# Redesigning a minibinder for VanR-F

The target was VanR-F from Enterobacteriaceae.

Target sequence: MKPTSVIIMDTHPIIRMSIEVLLQKNSELQIVLKTDDYRITIDYLRTRPVDFIIMDIDLPGTDGFTFLKRIKQIQSTVKVLFLSSKSG

Starting binder: SKKWSLKAGYVGEEGLYFILELLEAMGIVIKALRDNTDDPEEKEMYTAMAKNVRELYDKYAAELN

All structures and outcomes here are computed predictions, not laboratory measurements.

1. The first step was G9D/Y10F, in the loop after the binder's strand. Gly9 had made a backbone hydrogen bond to target Phe82, while Tyr10 grazed target Val80 and Leu81. Predicted affinity improved greatly, and this design became the template for further changes. Asp9 formed a salt bridge with target Lys72, hydrogen-bonded to Val80's backbone and packed against Leu68. Phe10 settled against the target's Phe52, Lys79, Val80 and Leu81. The strand's backbone pairing also rearranged. A charged anchor beside a greasy ring plausibly secured the loop, though neither change was tested alone.

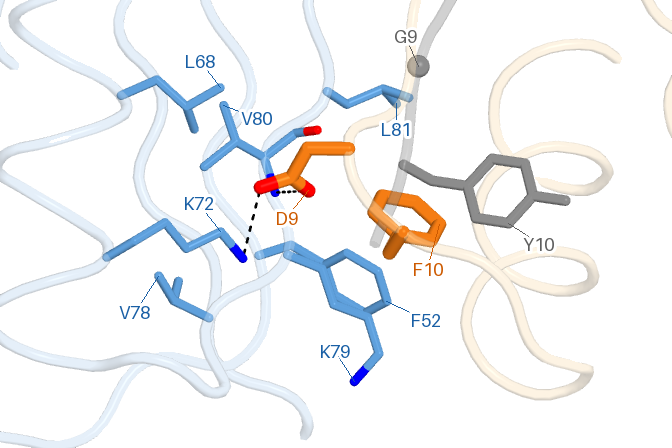
G9D/Y10F near target Phe52, Lys72, Val80 and Leu81, with the old binder overlaid on the new pose, old side chains gray, new ones orange and target residues blue. Here and below, any dashes link polar atoms that lie close in one sampled model; only those that persist from model to model count as bonds in the text.

2. S1H/E21R/A25T changed the binder's tip and first helix. Ser1 had rested on target Ser87, Glu21 had hydrogen-bonded to target Asn26, and Ala25 had packed against target Ser18 and Val21. The prediction was a large setback, so the template stayed. His1 made a backbone bond to target Gly88 and Thr25 kept alanine's partners, but Arg21 traded its hydrogen bond for contact with target Leu22. That loss, or branched threonine straining the helix, may have been responsible.

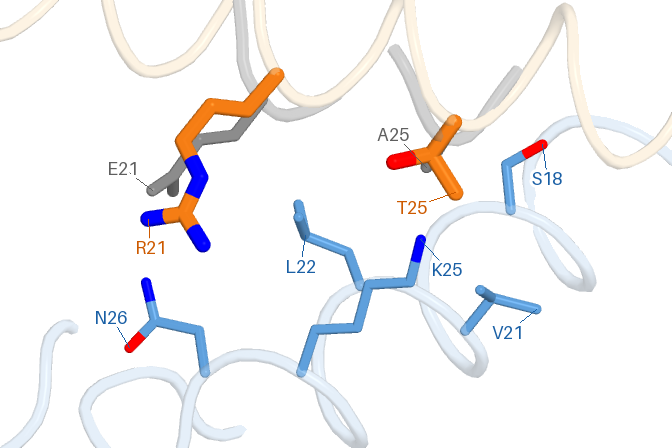
A25T and E21R beside target Ser18, Val21, Leu22 and Asn26.

3. E14R/I30E altered the same helix, where Glu14 had brushed target Phe52 and Lys79, and Ile30 had packed on target Ile14. The pair produced no net change in predicted binding and was not kept. Arg14 gained a salt bridge to target Asp51 and a hydrogen bond to Thr4, but sat near positively charged Lys79. Glu30 still touched target Ile14. Placing a charge against that hydrophobic residue may have offset the new bonds.

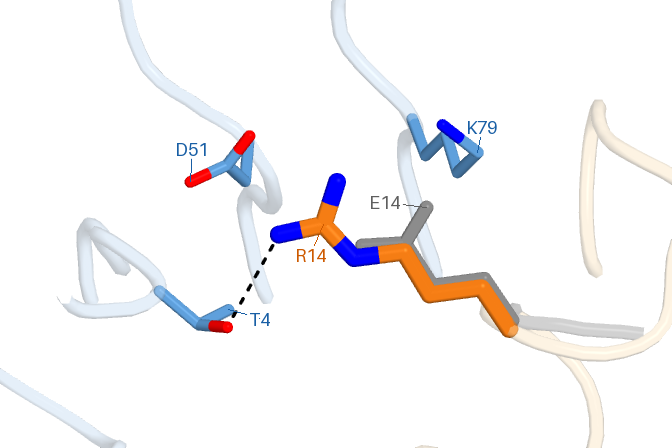
E14R with target Thr4, Asp51 and Lys79.

4. Next came D9E/L22I/E24K/V29Y. Asp9 had held target Lys72 and Val80. On the first helix, Leu22 and Glu24 had made only glancing contacts, and Val29 had packed on target Met17 and Ser18. The changes lowered predicted binding sharply and were dropped. The pose shifted, and Glu9 lost the salt bridge and moved to target Phe82. Ile22 and Tyr29 gained packing, while Lys24 had no steady partner. Glutamate may have been too long for the loop's anchor, although the bulky tyrosine could also have displaced the binder.

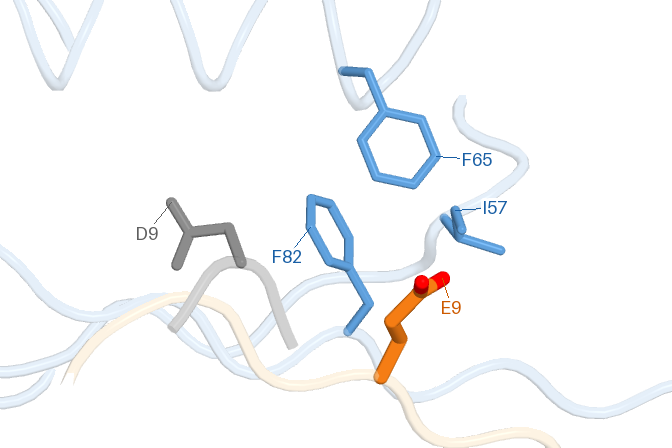
D9E near target Ile57, Phe65 and Phe82, with the old binder overlaid on the new pose.

5. L6Q/K7Y/F10L covered the strand and loop. Leu6 had packed on target Leu81 and Leu83, Lys7 had paired with target Phe82's backbone, and Phe10 had lain against target Phe52 and Lys79 through Leu81. This binder was predicted to bind much more weakly than the template and was discarded. Gln6 and Tyr7 kept the old partners, but Leu10 had no stable contact and Asp9's grip loosened. Losing the ring and putting a polar amide against leucines were both plausible costs.

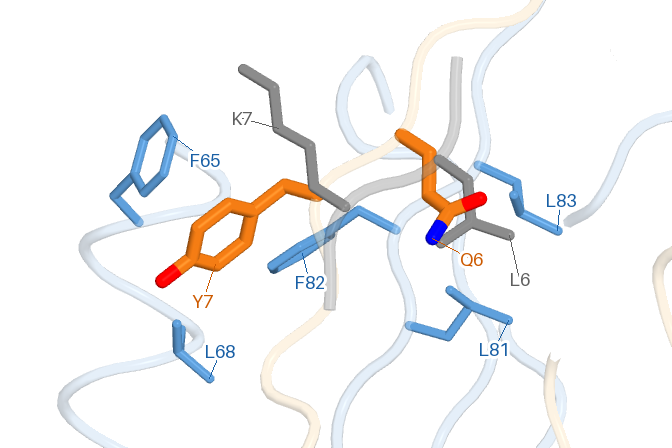
K7Y and L6Q along target Leu81, Phe82 and Leu83.

6. In A8T/D9N/A25G/I28A, Ala8 had skimmed target Val80 and Leu81, and Asp9 had bridged to target Lys72. Helix residues Ala25 and Ile28 had both met target Val21, the latter lightly. The changes made a far poorer predicted binder and were not kept. Thr8 added nothing, and neutral Asn9 kept backbone bonds but lost the salt bridge. Gly25 and Ala28 largely withdrew from the target. Both the lost charge and the thinner helix face probably mattered.

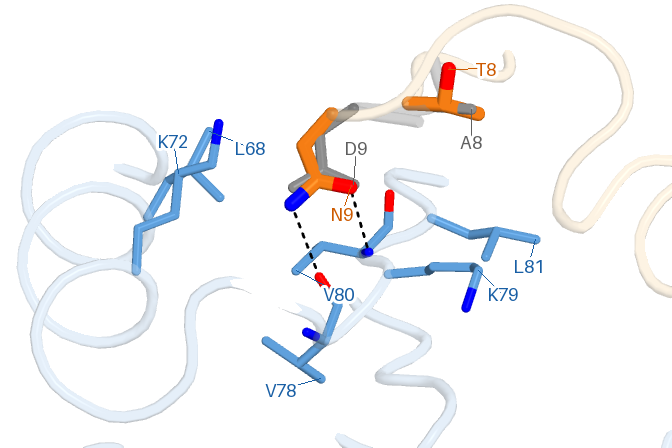
D9N and A8T near target Lys72, Val78, Val80 and Leu81.

7. K3R/L6Y/I19V replaced Lys3, whose backbone had bonded to target Lys86, and two residues that had packed on target Leu81: strand Leu6 and helix Ile19. Predicted affinity was reduced, and the template stood. Tyr6 and Val19 kept their partners, but Arg3 lost the backbone bond and the binder's Trp4 slipped off target Ile14 and Ser84. The larger ring at position 6 may have nudged the strand out of place.

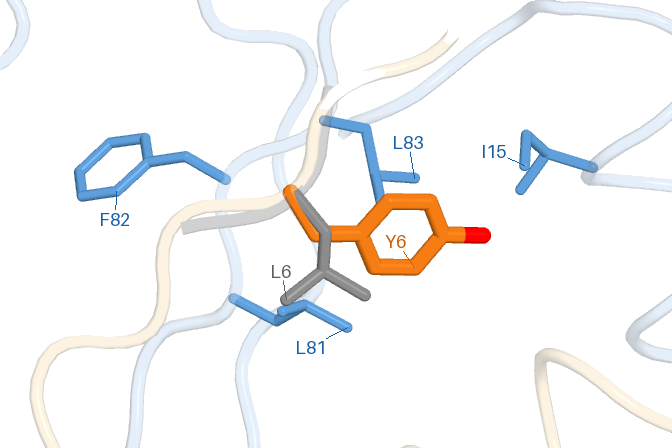
L6Y among target Ile15, Leu81, Phe82 and Leu83.

8. K2E/E14R/E41K/T47E rearranged charges. Lys2 had grazed target Ser85, Glu14 had grazed target Phe52 and Lys79, and second-helix residues Glu41 and Thr47 had no steady target contact. The result was a predicted improvement, and it became the template. Arg14 again bonded to target Asp51 and Thr4, this time with Ile30 intact. Glu2 lay loosely near target Lys86, where an acid should be more welcome than lysine, and positions 41 and 47 stayed off the interface. Better charge matching was a likely reason, but no single change could claim it.

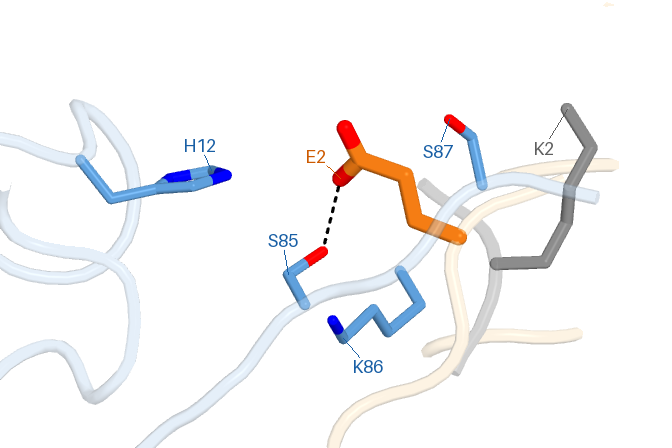
K2E near target His12, Ser85, Lys86 and Ser87.

9. L6I/K7P/D38T changed Leu6, which had sat on target Leu81 and Leu83, Lys7, which had paired with target Phe82, and Asp38, in a loop off the interface. It produced a large loss in predicted binding and was set aside. Ile6 retained its partners, but Pro7 lost the backbone bond, and Asp9's hold on target Val80 weakened. Proline has no backbone NH to donate, which probably disrupted the strand pairing.

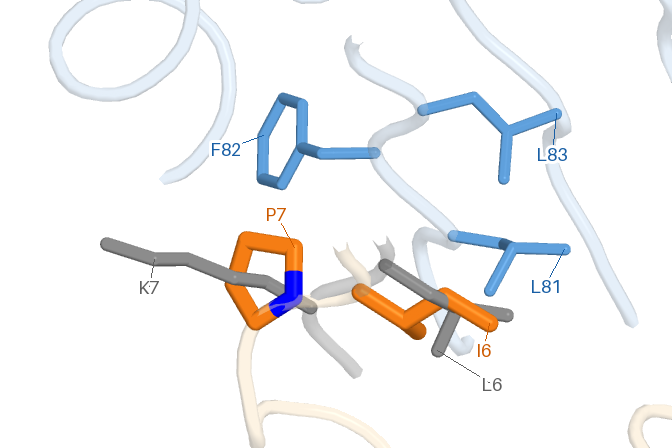
L6I and K7P against target Leu81, Phe82 and Leu83.

10. F18W/A25F enlarged two first-helix residues. Phe18 had nestled among the target's Val6, Leu29, Phe52 and Ile54, and Ala25 against its Ser18, Val21 and Leu22. The pair lowered predicted binding steeply and was dropped. The binder could not be placed reliably, so its contacts were uncertain. One or both rings may have been too large for these close-fitting sites.

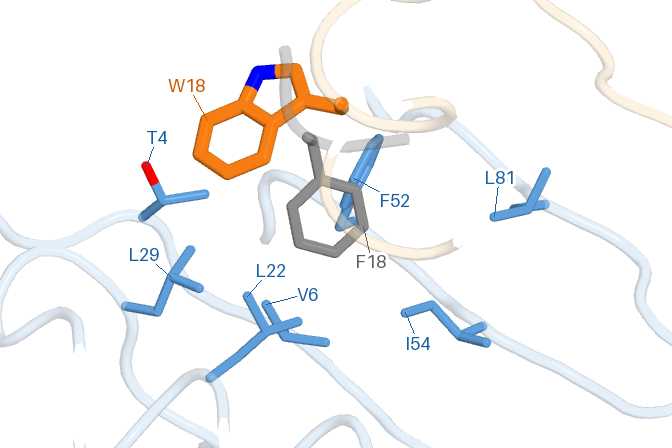
F18W with target Val6, Leu29, Phe52 and Ile54.

11. L6F/K7R/R14H/I30V spanned strand and helix. Leu6 and Lys7 had engaged the target from Leu81 to Leu83, Arg14 had bonded to its Thr4 and Asp51, and Ile30 had touched its Ile14. This binder was predicted to bind far more weakly, leaving the template in place. Val30 held its contact, but Phe6 and Arg7 came away from the target strand and His14 lost arginine's bonds. An oversized residue at 6 and a short one at 14 probably both hurt.

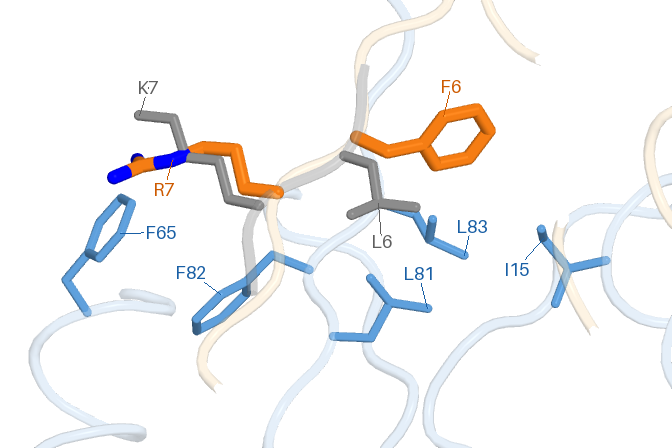
K7R and L6F near target Ile15, Leu81, Phe82 and Leu83.

12. Before E2L/K7Q/F10Y, Glu2 had hovered near target Lys86, Lys7 had paired with target Phe82, and Phe10 had packed on target Phe52 and Lys79 through Leu81. The changes made a poorer predicted binder and were not carried forward. Leu2 packed on target Ser85 and Lys86, and Gln7 kept the backbone bond, but Tyr10 retained only Lys79. As in the starting design, tyrosine sat poorly here, perhaps because its hydroxyl resisted burial.

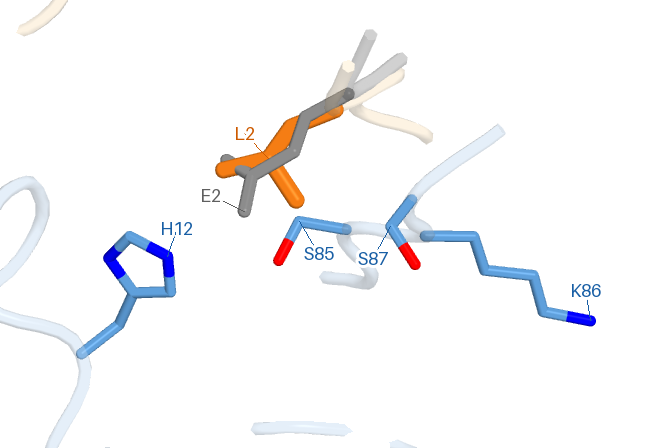
E2L beside target His12, Ser85, Lys86 and Ser87.

13. L6H/G15R/E24T changed Leu6, which had packed on target Leu81 and Leu83, and helix residues Gly15 and Glu24, which had brushed target Phe52 and Lys25 respectively. Predicted affinity fell greatly, and the template remained. No trustworthy pose emerged to explain why. Polar histidine against leucines, or a long arginine where glycine had left little room, were possible causes.

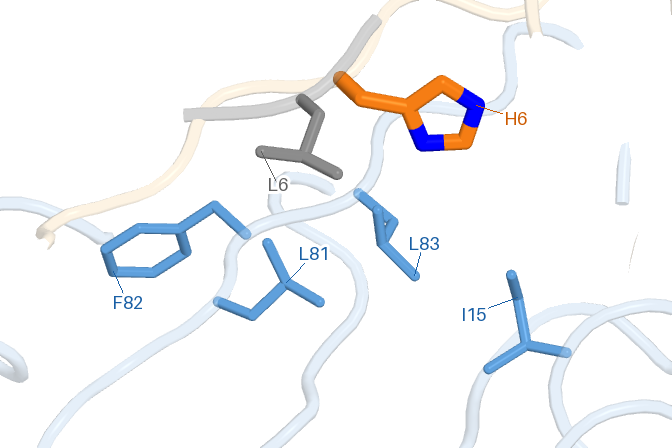
L6H with target Ile15, Leu81, Phe82 and Leu83.

14. D9E/E21P replaced two acids: Asp9, bonded to target Lys72 and Val80, and Glu21, bonded to target Asn26. This was a major predicted setback and was discarded. Glu9 only skimmed its surroundings, and Pro21 lost the hydrogen bond. As in step 4, glutamate had the charge but apparently not the geometry for the salt bridge. A mid-helix proline probably added strain.

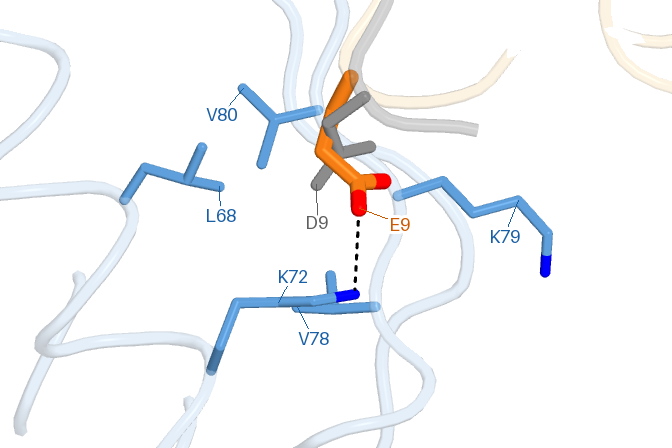
D9E near target Leu68, Lys72, Lys79 and Val80.

15. With L6I/R14H/G15Y, the outgoing residues were Leu6, on target Leu81 and Leu83, Arg14, bonded to target Thr4 and Asp51, and Gly15, just touching target Phe52. The set produced a large drop in predicted binding and was not kept. Tyr15 packed on target Phe52 and Lys79, but Ile6 lost Leu81 and His14 had no steady partner. The added ring apparently could not make up for those losses, and may have crowded the site.

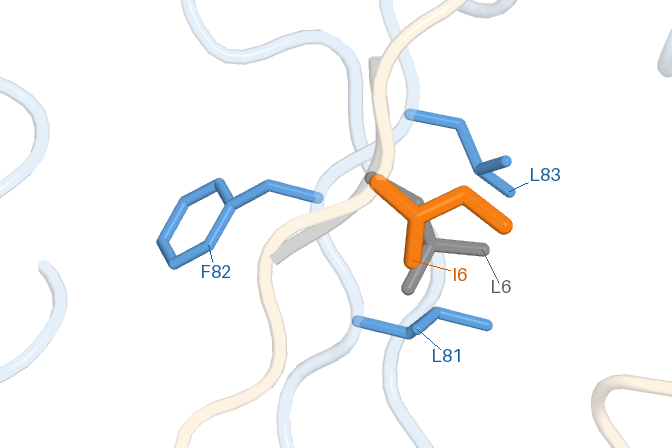
L6I against target Leu81, Phe82 and Leu83.

16. E2Q/D9N/F18V replaced the loosely placed Glu2, the Asp9 that had bridged to target Lys72, and the Phe18 that had lain among target Val6, Leu29, Phe52 and Ile54. It lowered predicted binding, so the template stayed. Gln2 hydrogen-bonded to target His12, but Asn9 again lacked the salt bridge and Val18 reached only Phe52. An underfilled hydrophobic pocket and the missing charge probably outweighed the new bond.

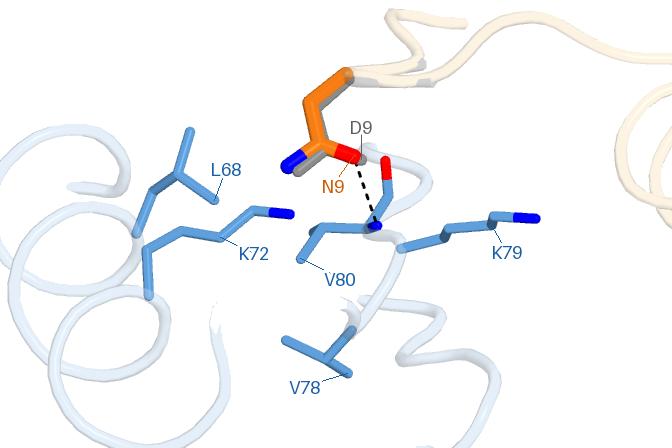
D9N near target Leu68, Lys72 and Val80.

17. A8P/Y17R/M49Q touched the strand and both helices. Ala8 had skimmed target Val80 and Leu81, Tyr17 had no steady target contact, and Met49 had packed on target Ile14. This binder was predicted to bind more strongly and became the template. Pro8 packed on target Leu81, Arg17 stayed off the interface, and Gln49 eased away from Ile14. Unlike position 7, position 8 had no backbone bond to the target to lose, so proline may have usefully stiffened the strand's end. The contacts did not settle which change helped.

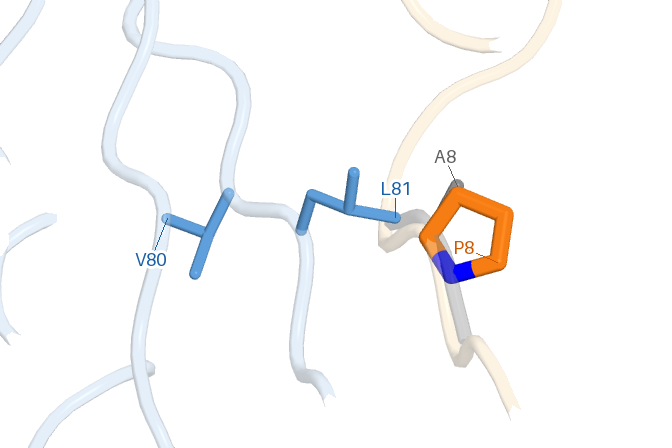
A8P beside target Val80 and Leu81.

18. In E2L/S5Q/F10L/L33R, Glu2 had lain near target Lys86 and Ser5 had paired with target Ser84's backbone. Phe10 had packed on target Phe52 and Lys79 through Leu81, and helix residue Leu33 on target Ile14 and Met17. The changes made a much poorer predicted binder and were dropped. Leu2 touched target Ser85 and Gln5 kept the pairing, but Leu10 lost Val80 and Leu81, and Arg33 lost Met17. Reduced hydrophobic coverage at both sites was the likely cost.

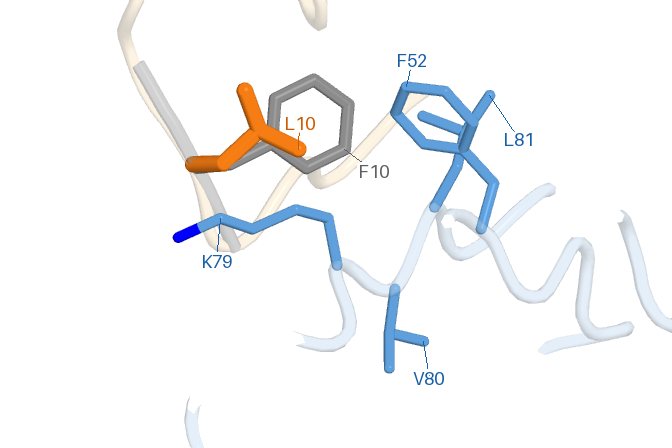
F10L with target Phe52, Lys79, Val80 and Leu81.

The best design came from step 17, carried the changes from steps 1 and 8 as well, and was predicted to bind far better than the start, with a confidently modelled interface.

Final binder: SEKWSLKPDFVGERGLRFILELLEAMGIVIKALRDNTDDPKEKEMYEAQAKNVRELYDKYAAELN

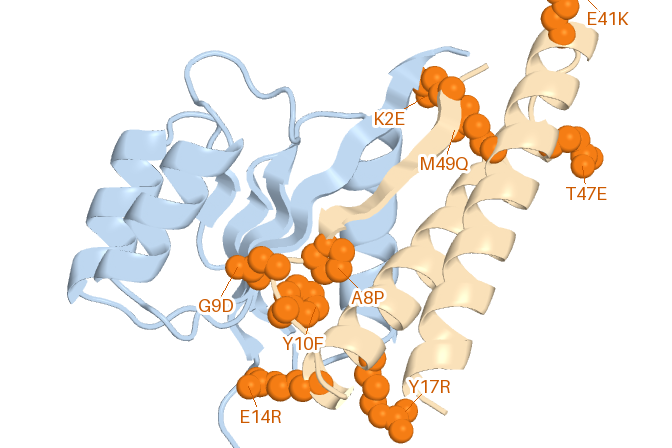
The final complex, with the target pale blue, the binder pale orange and side chains that differ from the start as orange spheres.

Because changes came in groups, the lessons for individual positions were inferences. The predictions favored a binder strand paired through positions 3, 5 and 7 with the target's Lys86, Ser84 and Phe82. On that strand, Trp4 covered target His12, Ile14 and Ile15, and Leu6 fitted target Leu81 and Leu83. Every design that replaced Leu6 fared worse. The loop did best with a short acid at 9 for target Lys72 and phenylalanine at 10 for the patch around target Phe52 and Leu81.

Along the first helix, the predictions favored arginine at 14 for target Asp51, phenylalanine at 18 for the pocket by target Val6 and Ile54, glutamate at 21 for target Asn26, and alanine at 25. Aliphatic residues at 29, 30 and 33 covered target Ile14 and Met17. The things to avoid were lengthening or neutralizing Asp9, resizing Phe18, adding bulk at 15 or 25, putting polar groups on hydrophobic patches, and placing proline within the paired strand or mid-helix, although it was accommodated at the strand's end.